Side-chain preferences of a minibinder against a DUF2383 domain protein

The target was a DUF2383 domain-containing protein from a Flavobacteriaceae bacterium, with the sequence: MIDKNSFIAQLEKLLLHLKNSKLEYLKASDRINSPKLKRHFNLIATERNKFFQEILSLIQSFNISHDDLIIGRFNYDQLLISSIHEIKSSSIKKCIKSDKILLEIYSKIEKIKGSSKTFSAQKNKIKNSLIKNLNFVNVLSDLKKYN

The starting design was an 81-residue minibinder of three helices: MSEEEKKKLIDKLLKKFFKLAKEYKKLFEKQFGEPPPDETIKYLGKLKEKNPKALRKKASPEELEKIIKKLEKYIEILKED

Predicted structure:
């Protein structure tokens, strides 16, 4: 039996961090000059937005008012768009950090009895992207046996 | 392969590794505005200076070739304009 309030609370937390992950990837992409790398980051941002829409649709199926959701109260899309124009740009480290937070939230949701296969599929795609980014960032640390 | 040939191969691979690591760090910082994590390369650099025999003894040609190949790939991606 799923505690509906606890499950919805995790979904709201997931929405917030999916938006944050999208934002961090867009900010990093804006700084990047390499077309292949820029395309990689833009594709991840698009994926995060797709997952956001899927989770929002699920929350709406519980007949919860948009005004009762954290994301509805703050008009989060407009805040994210205006923060993209701020000078303090994101880094790949912030993208990685936000993905790790996402994976923690997905792991909690997967432990809830009755959760859908959708969460596992989304988690796996985020995990694969995170592994690729970690390999890229940590290439100089691949020789950890020398430590 | 003789021990002498293995030592020469390891020295060649280490030289190439440190050269590529320097280039990767430069290009990474250009693209992302910050350096990559470099704790392992700093440690290996200190080991090369203080105890090069220990570095050579720990080194695996197979692992060095693997990391060199990754560095060459990532440098090509980072160089794109």
């Amino acid at each position: 039996m799923i505690d509906k309030n606890s499950f919805i609370a995790q979904l709201e937390k997931l929405l917030l961090h999916l938006k944050n992950s999208k934002l961090e990837y867009l900010k990093a992409s804006d700084r990047i000059n390499s077309p292949k790398l820029k395309r990689h980051f833009n594709l991840i941002a698009t994926e995060r937005n797709k997952f956001f829409q899927e989770i929002l649709s699920l929350i709406q199926s519980f007949n919860i008012s948009h005004d009762d959701l954290i994301i509805g109260r703050f008009n989060y899309d407009q805040l994210l768009i205006s923060s993209i124009h701020e000078i303090k740009s994101s880094s790949i480290k912030k993208c990685i950090k936000s993905d790790k937070i996402l994976l923690e939230i997905y792991s909690k949701i997967e432990k809830i009895k009755g959760s859908s296969k959708t969460f596992s599929a989304q988690k796996n795609k985020i995990k694969n992207s995170l592994i690729k980014n970690l390999n890229f960032v940590n290439v100089l640390s691949d020789l950890k046996k020398y430590n | 392969m003789s021990e002498e040939e293995k030592k020469k191969l390891i020295d060649k691979l280490l030289k190439k590794f440190f050269k590529l690591a320097k280039e990767y760090k430069k290009l990474f910082e250009k693209q992302f505005g910050e350096p990559p994590p470099d704790e392992t390369i700093k440690y290996l650099g200190k080991l090369k200076e203080k105890n090069p025999k220990a570095l050579r003894k720990k080194a695996s040609p197979e692992e060095l070739e693997k990391i060199i190949k990754k560095l060459e790939k990532y440098i090509e991606i980072l160089k794109e304009d």

The site on the target ran along a largely hydrophobic helical face from N135 to Y146, which included F136, V139, L140 and L143. It also took in parts of the segment from R31 to F41 and the stretch from S90 to K93. All structures and binding effects described here were inferred by computation, not observed by experiment. Each candidate was made from the best design so far, called the reference, and compared with it. Substitutions always refer to the binder, and the starting design served as the initial reference.

The first candidate carried Y74R, in helix 3, where the tyrosine lay against target N135, F136 and V139. It ranked far worse, and no reliable bound arrangement was obtained. A flexible, charged arginine was probably a poor replacement for an aromatic ring on this mostly nonpolar patch.

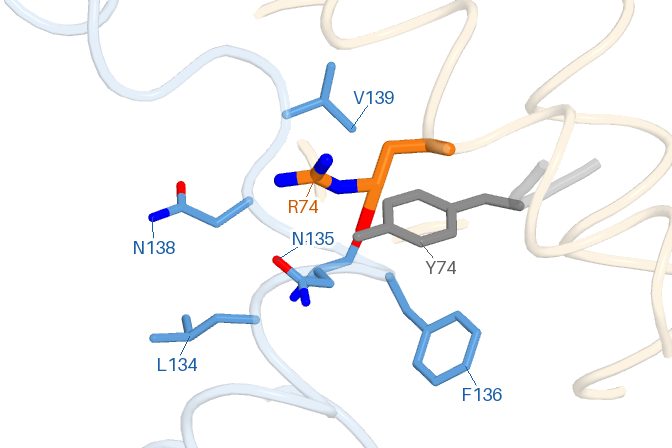
Y74R is shown with the old side chain in gray, the new one in orange, and target residues including N135, F136 and V139 in blue. Only one of the repeated predictions is pictured each time, with dashes for its possible hydrogen bonds; the text counts only contacts that most of the models share.

The next combined F32L in helix 1 with L78Y in helix 3. Binder F32 sat among target I32, L37, F41, I92 and F136, while binder L78 touched F136. The pair was predicted to be strongly deleterious. The binder could not be placed with confidence, and this comparison alone could not divide the loss between the substitutions.

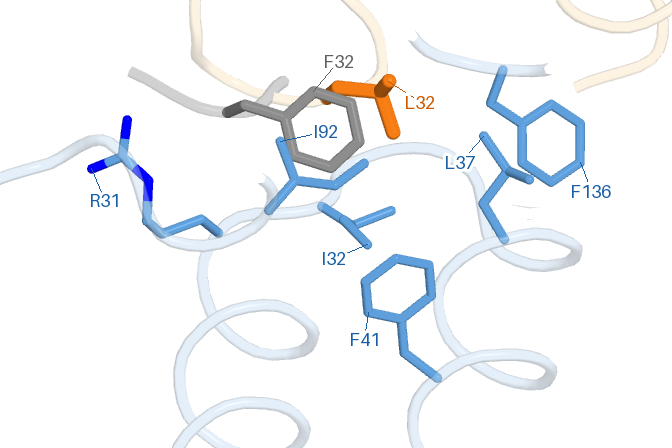
F32L is shown among target I32, L37, F41, I92 and F136.

F28L was tested together with E39T. In helix 1, F28 rested on target F136 and V137, whereas E39 in helix 2 only grazed target S141. This candidate ranked far worse. The leucine kept F136 but lost V137, and the threonine made no stable contact. Reduced hydrophobic coverage was a plausible cause, although neither substitution was isolated.

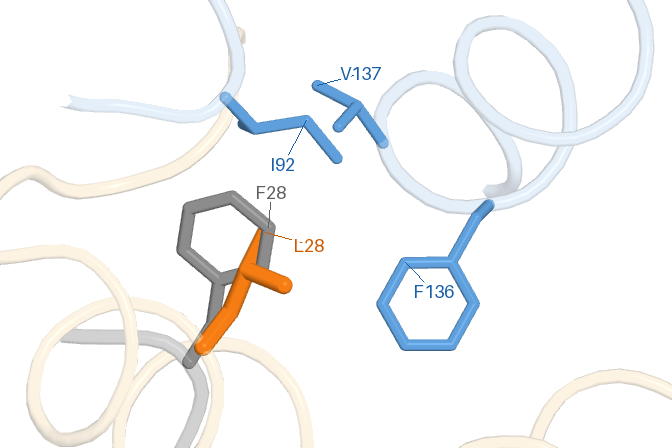
F28L is shown beside target I92, F136 and V137.

Another candidate paired Q31I with I77E. Q31, in helix 1, hydrogen-bonded to the backbone of target N33 and S34. I77, in helix 3, touched target L37 and bonded through its own backbone to S34. The ranking fell sharply, and the complex was too uncertain to interpret. Either the loss of the glutamine amide or a new charge beside a leucine could have been responsible.

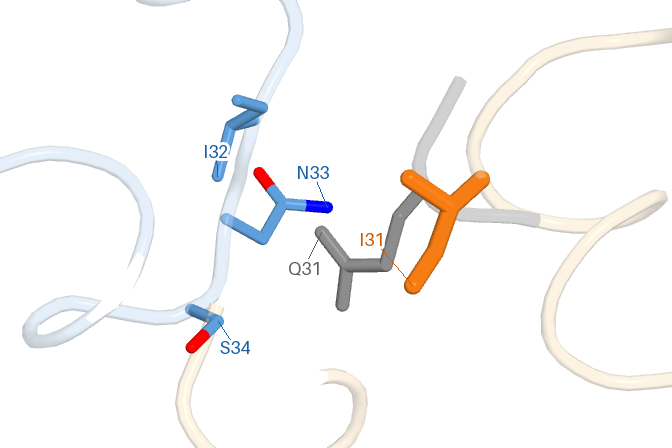
Q31I is overlaid on the reference pose near target I32, N33 and S34.

L78Y was then examined alone, replacing the leucine that lay on target F136. It ranked worse. The tyrosine contacted target L37 instead, while binder F28 lost target F136 and binder L71 lost target L140. The larger ring apparently fitted this space poorly and disturbed the packing around it.

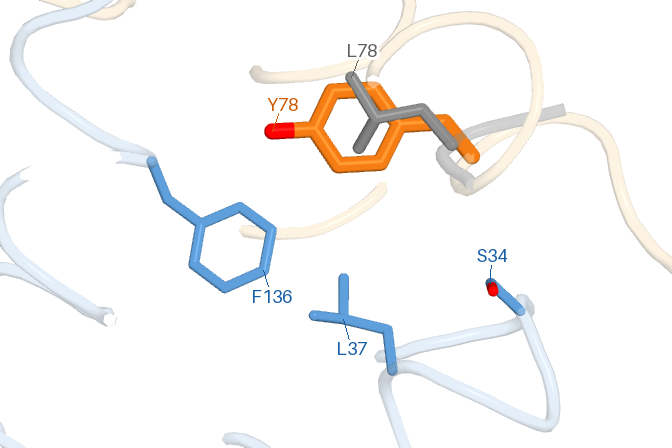
L78Y is shown with target S34, L37 and F136.

A21T and E34Y altered a helix 1 alanine in marginal contact with target L140 and a loop glutamate lying against target K93. Together they were predicted to be highly deleterious. No dependable placement emerged, so contacts offered no explanation. Both added bulk, and the branched threonine may also have suited the helix less well than alanine.

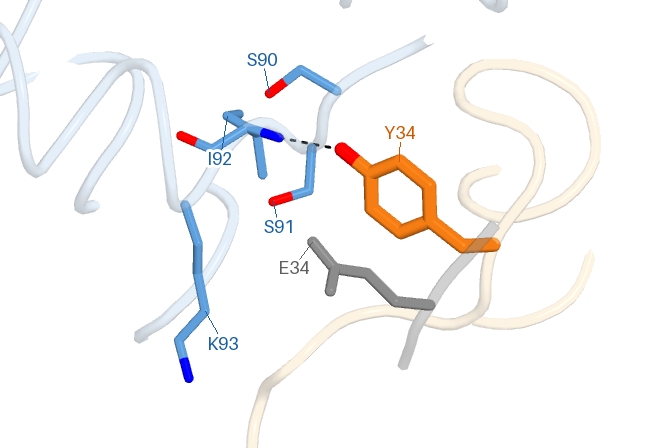
E34Y is shown near target S90, S91, I92 and K93.

Q31M changed only the glutamine that bonded to the backbone of target N33 and S34. The candidate ranked far below the reference and had no well-defined binding mode. Methionine is similar in length to glutamine but lacks its amide, suggesting that this position needed hydrogen bonding, a reading also consistent with the earlier isoleucine variant.

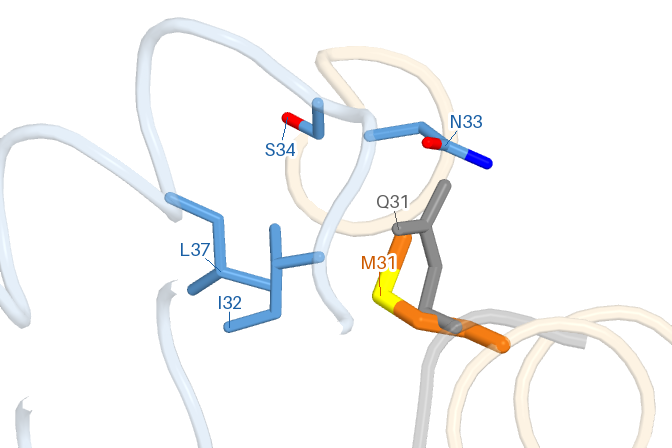
Q31M is overlaid on the reference pose beside target I32, N33, S34 and L37.

Near the binder's C terminus, I77S was combined with D81S. The isoleucine contacted target L37 and S34, and the aspartate brushed target N33 and P35. A much worse ranking followed. The binder shifted, with S77 against target F136 and the S81 backbone bonded to S34, while binder Y24 and K25 lost target L140. Removing a hydrophobic support may have allowed the movement, but the two effects could not be separated.

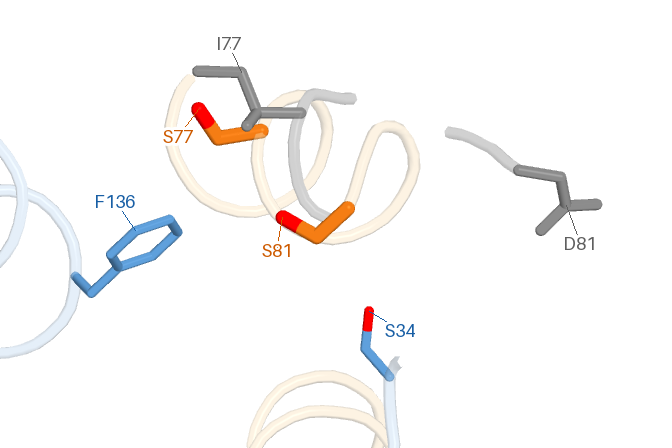
I77S and D81S are shown with target S34 and F136, with the old binder overlaid on the new pose.

F32L was next paired with E39P, changing the phenylalanine in the cluster around target L37 and F41 and the glutamate at the edge of target S141. The combination ranked far worse and gave no trustworthy complex. Proline could have altered helix 2, although the smaller side chain at position 32 was also a possible cause.

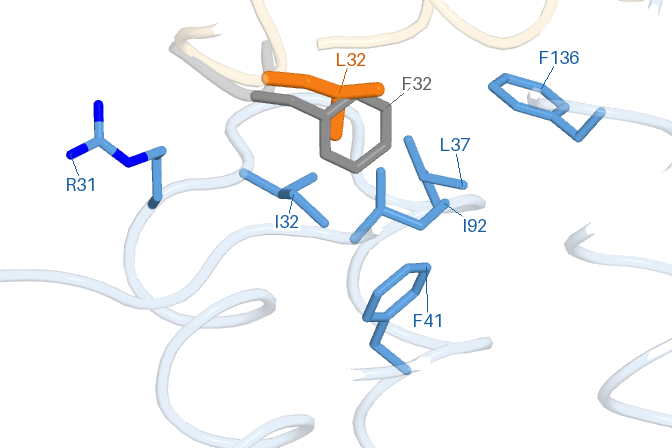
F32L is overlaid on the reference pose among target I32, L37, F41, I92 and F136.

On its own, F32L removed the ring that contacted target I32, L37, F41, I92 and F136. It was predicted to be strongly deleterious, and the binder's position was again unresolved. This substitution was therefore sufficient for a large loss, perhaps because the short, branched leucine could not reach across the cluster. The starting design remained the reference.

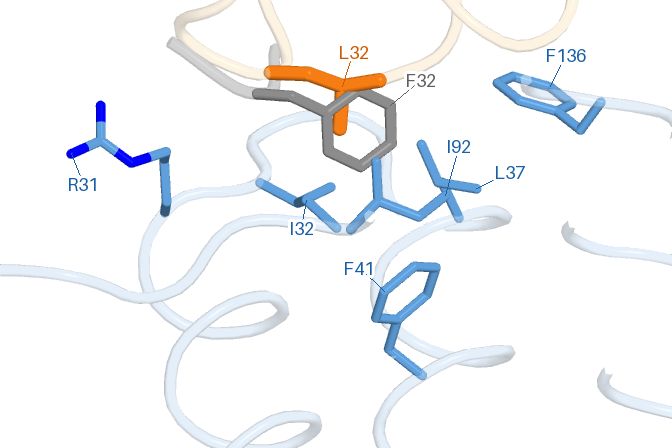
The single substitution F32L is overlaid on the reference pose, with target residues including L37, F41 and F136.

A59P lay in the loop before helix 3, where alanine scarcely reached target Y146. This candidate ranked better and became the reference. Proline packed against Y146, and binder F17 gained target L140, although binder L44 lost Y146 and binder E80 lost its packing on target S34. The proline ring probably offered the tyrosine a broader surface while stiffening the loop.

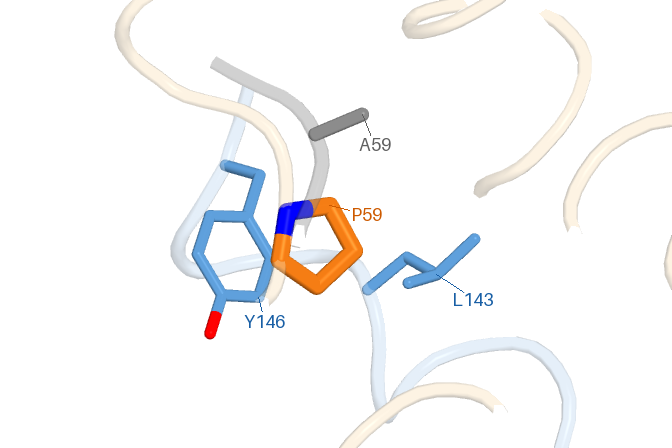
A59P is shown beside target L143 and Y146.

With P59 in place, Y24F removed the hydroxyl from a helix 1 tyrosine that bonded to the backbone of target F136 and lay on V139 and L140. The change was predicted to be neutral and was not retained. Phenylalanine lost the hydrogen bond but packed against F136, V139 and L140, suggesting that the ring supplied most of this position's contribution in this background.

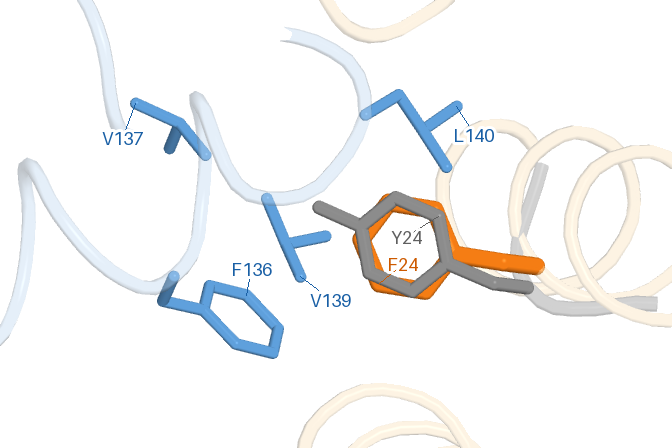
Y24F is shown with target F136, V137, V139 and L140.

P36F and Y43E were introduced together. P36, in the loop after helix 1, made only glancing contact with target V137 and L140, while Y43 in helix 2 rested on target Y146. The pair was predicted to be beneficial, and both joined P59 in the new reference. F36 now packed on V137 and L140, E43 lay against target K144, and binder L14 gained target L143. The phenylalanine plausibly covered more nonpolar surface, and the glutamate may have complemented the lysine's charge, though no salt bridge was modelled. Neither could be credited individually.

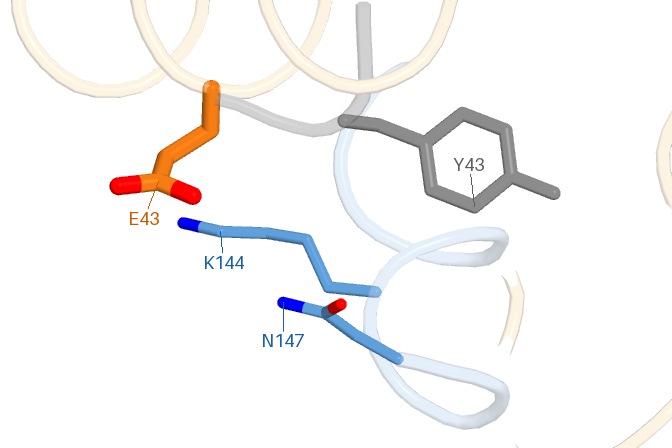
Y43E is shown near target K144 and N147, with the old binder overlaid on the new pose.

K26E reversed the charge of a helix 1 residue that had no persistent contact with the target. The ranking was essentially unchanged, so the reference stood. Glutamate likewise stayed clear of the interface, which probably explained the tolerance despite small contact gains elsewhere.

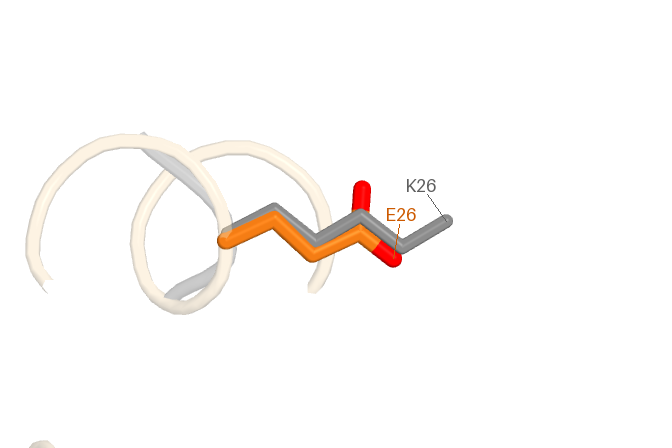
K26E is shown with no target residue close enough to be drawn.

Y24F was then combined with G33Q. The tyrosine still bonded to the backbone of target F136 and touched V139 and L140, and the loop glycine made a backbone hydrogen bond to target R31. The candidate ranked worse. Q33 bonded to the R31 backbone and to target N33, but F24 lost L140, and binder K70 and Y74 lost their hydrogen bonds to target N135. The earlier neutrality of Y24F pointed tentatively to the loss of glycine's flexibility, although the reference had since changed.

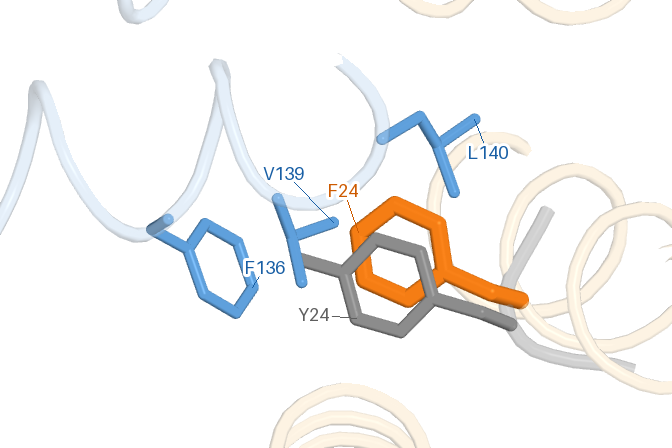
Y24F is shown against target F136, V139 and L140.

F32M placed methionine where phenylalanine contacted target I32, L37, F41, I92 and F136. It ranked about level with the reference and was not carried forward. Methionine retained only target I32, while binder L47 gained target L143 and binder E80 added contacts with target S34 and K36. The contacts did not readily explain this tolerance. A flexible, unbranched chain may have fitted where leucine did not, or the substitutions acquired since the leucine candidates may have made the position less critical.

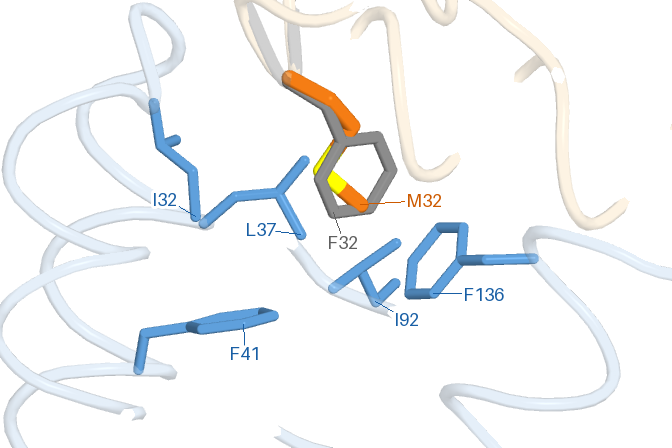
F32M is shown among target I32, L37, F41, I92 and F136.

A further candidate joined Y24F to the reversion P59A, affecting the tyrosine at target F136, V139 and L140 and the proline on target Y146. The predicted effect was strongly deleterious. The binder moved, F24 kept only F136 and V139, and A59 hardly touched Y146. Binder L14 and A21 also lost target L143 and L140, respectively. This agreed with a useful role for the proline, though the missing hydroxyl may have added to the loss.

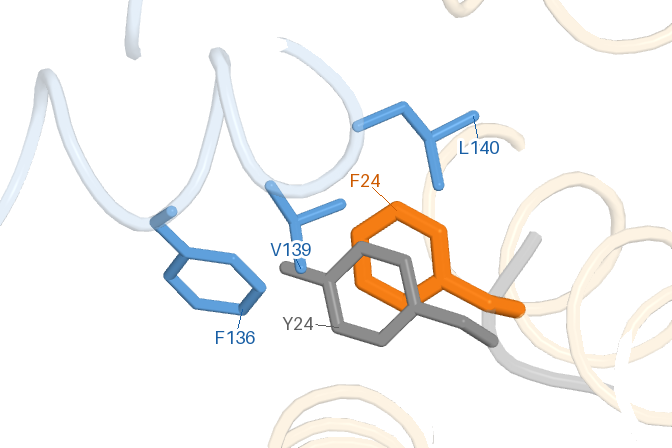
Y24F is shown beside target F136, V139 and L140.

E80Q neutralized a glutamate in the binder's C-terminal tail that formed a salt bridge with target K36. It was predicted to be neutral, and the reference was kept. Glutamine hydrogen-bonded to the same lysine, so a polar partner seemed adequate there even without a charge.

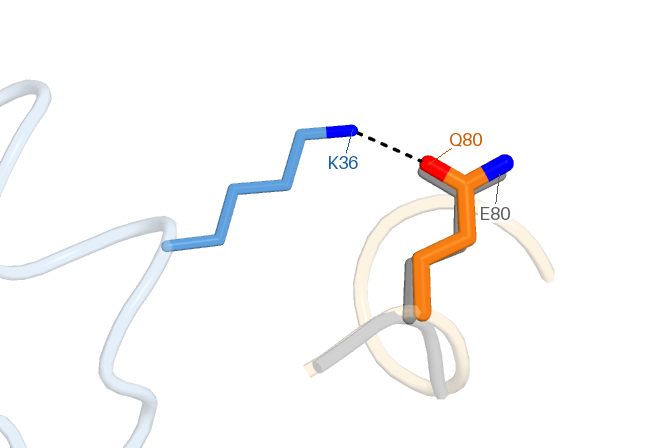
E80Q is shown with target K36.

E63F and L78V both lay in helix 3. The glutamate hydrogen-bonded to and packed against target Y146, and the leucine touched target F136. This candidate ranked far worse. F63 contacted target D142, L143 and Y146 without the hydrogen bond, and V78 still reached F136, but binder L14 lost L143 and binder A21 and Y24 lost target L140. An aromatic ring beside an aspartate, the lost bond or the shorter valine could each have contributed.

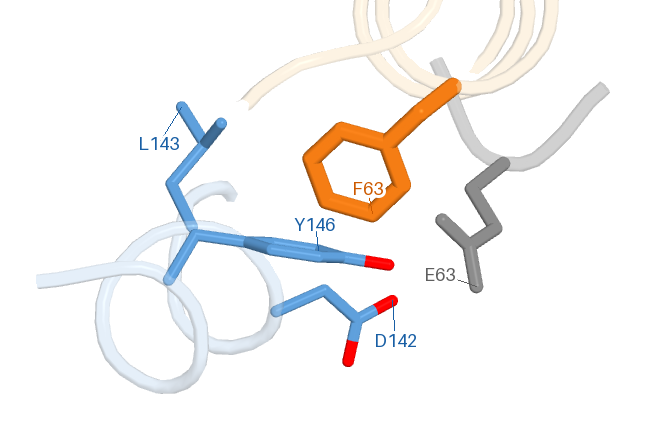
E63F is shown near target D142, L143 and Y146.

The best design overall carried A59P, P36F and Y43E. It ranked far better than the starting design, and its interface was predicted with confidence. Its sequence was: MSEEEKKKLIDKLLKKFFKLAKEYKKLFEKQFGEPFPDETIKELGKLKEKNPKALRKKPSPEELEKIIKKLEKYIEILKED

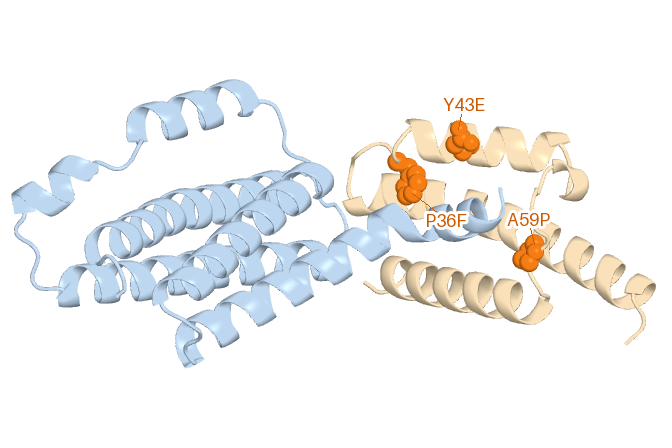
The final complex is shown with the target in pale blue, the binder in pale orange, and side chains that differ from the start as orange spheres.

Taken together, the predictions favored a binder that covered target F136, V137, V139, L140 and L143 with hydrophobic side chains. In the best design these included aromatic rings at binder positions 17, 24, 28, 36 and 74, supported by L14, L71, I77 and L78. Binder F32 filled the neighboring cluster around target L37, F41 and I92, and methionine was tolerated there in the improved background. Near the target's C terminus, the predictions favored proline at binder position 59 against Y146, and E43 beside target K144 was favored jointly with F36. Polar side chains suited the margins: Q31 at the backbone of the target's N33 and S34 loop, E63 at Y146, and glutamate or glutamine at position 80 facing target K36.

The clearest substitutions to avoid, each predicted to be deleterious alone, were arginine at binder position 74, leucine at 32, methionine at 31 and tyrosine at 78. Smaller side chains at 28, 77 and 78, a charge at 77, and bulkier residues at 21, 33, 34 and 63 were tested only in pairs that ranked worse, so the case against each was weaker. Tyrosine remained the safer choice at position 24, since phenylalanine was neutral alone but appeared in deleterious combinations.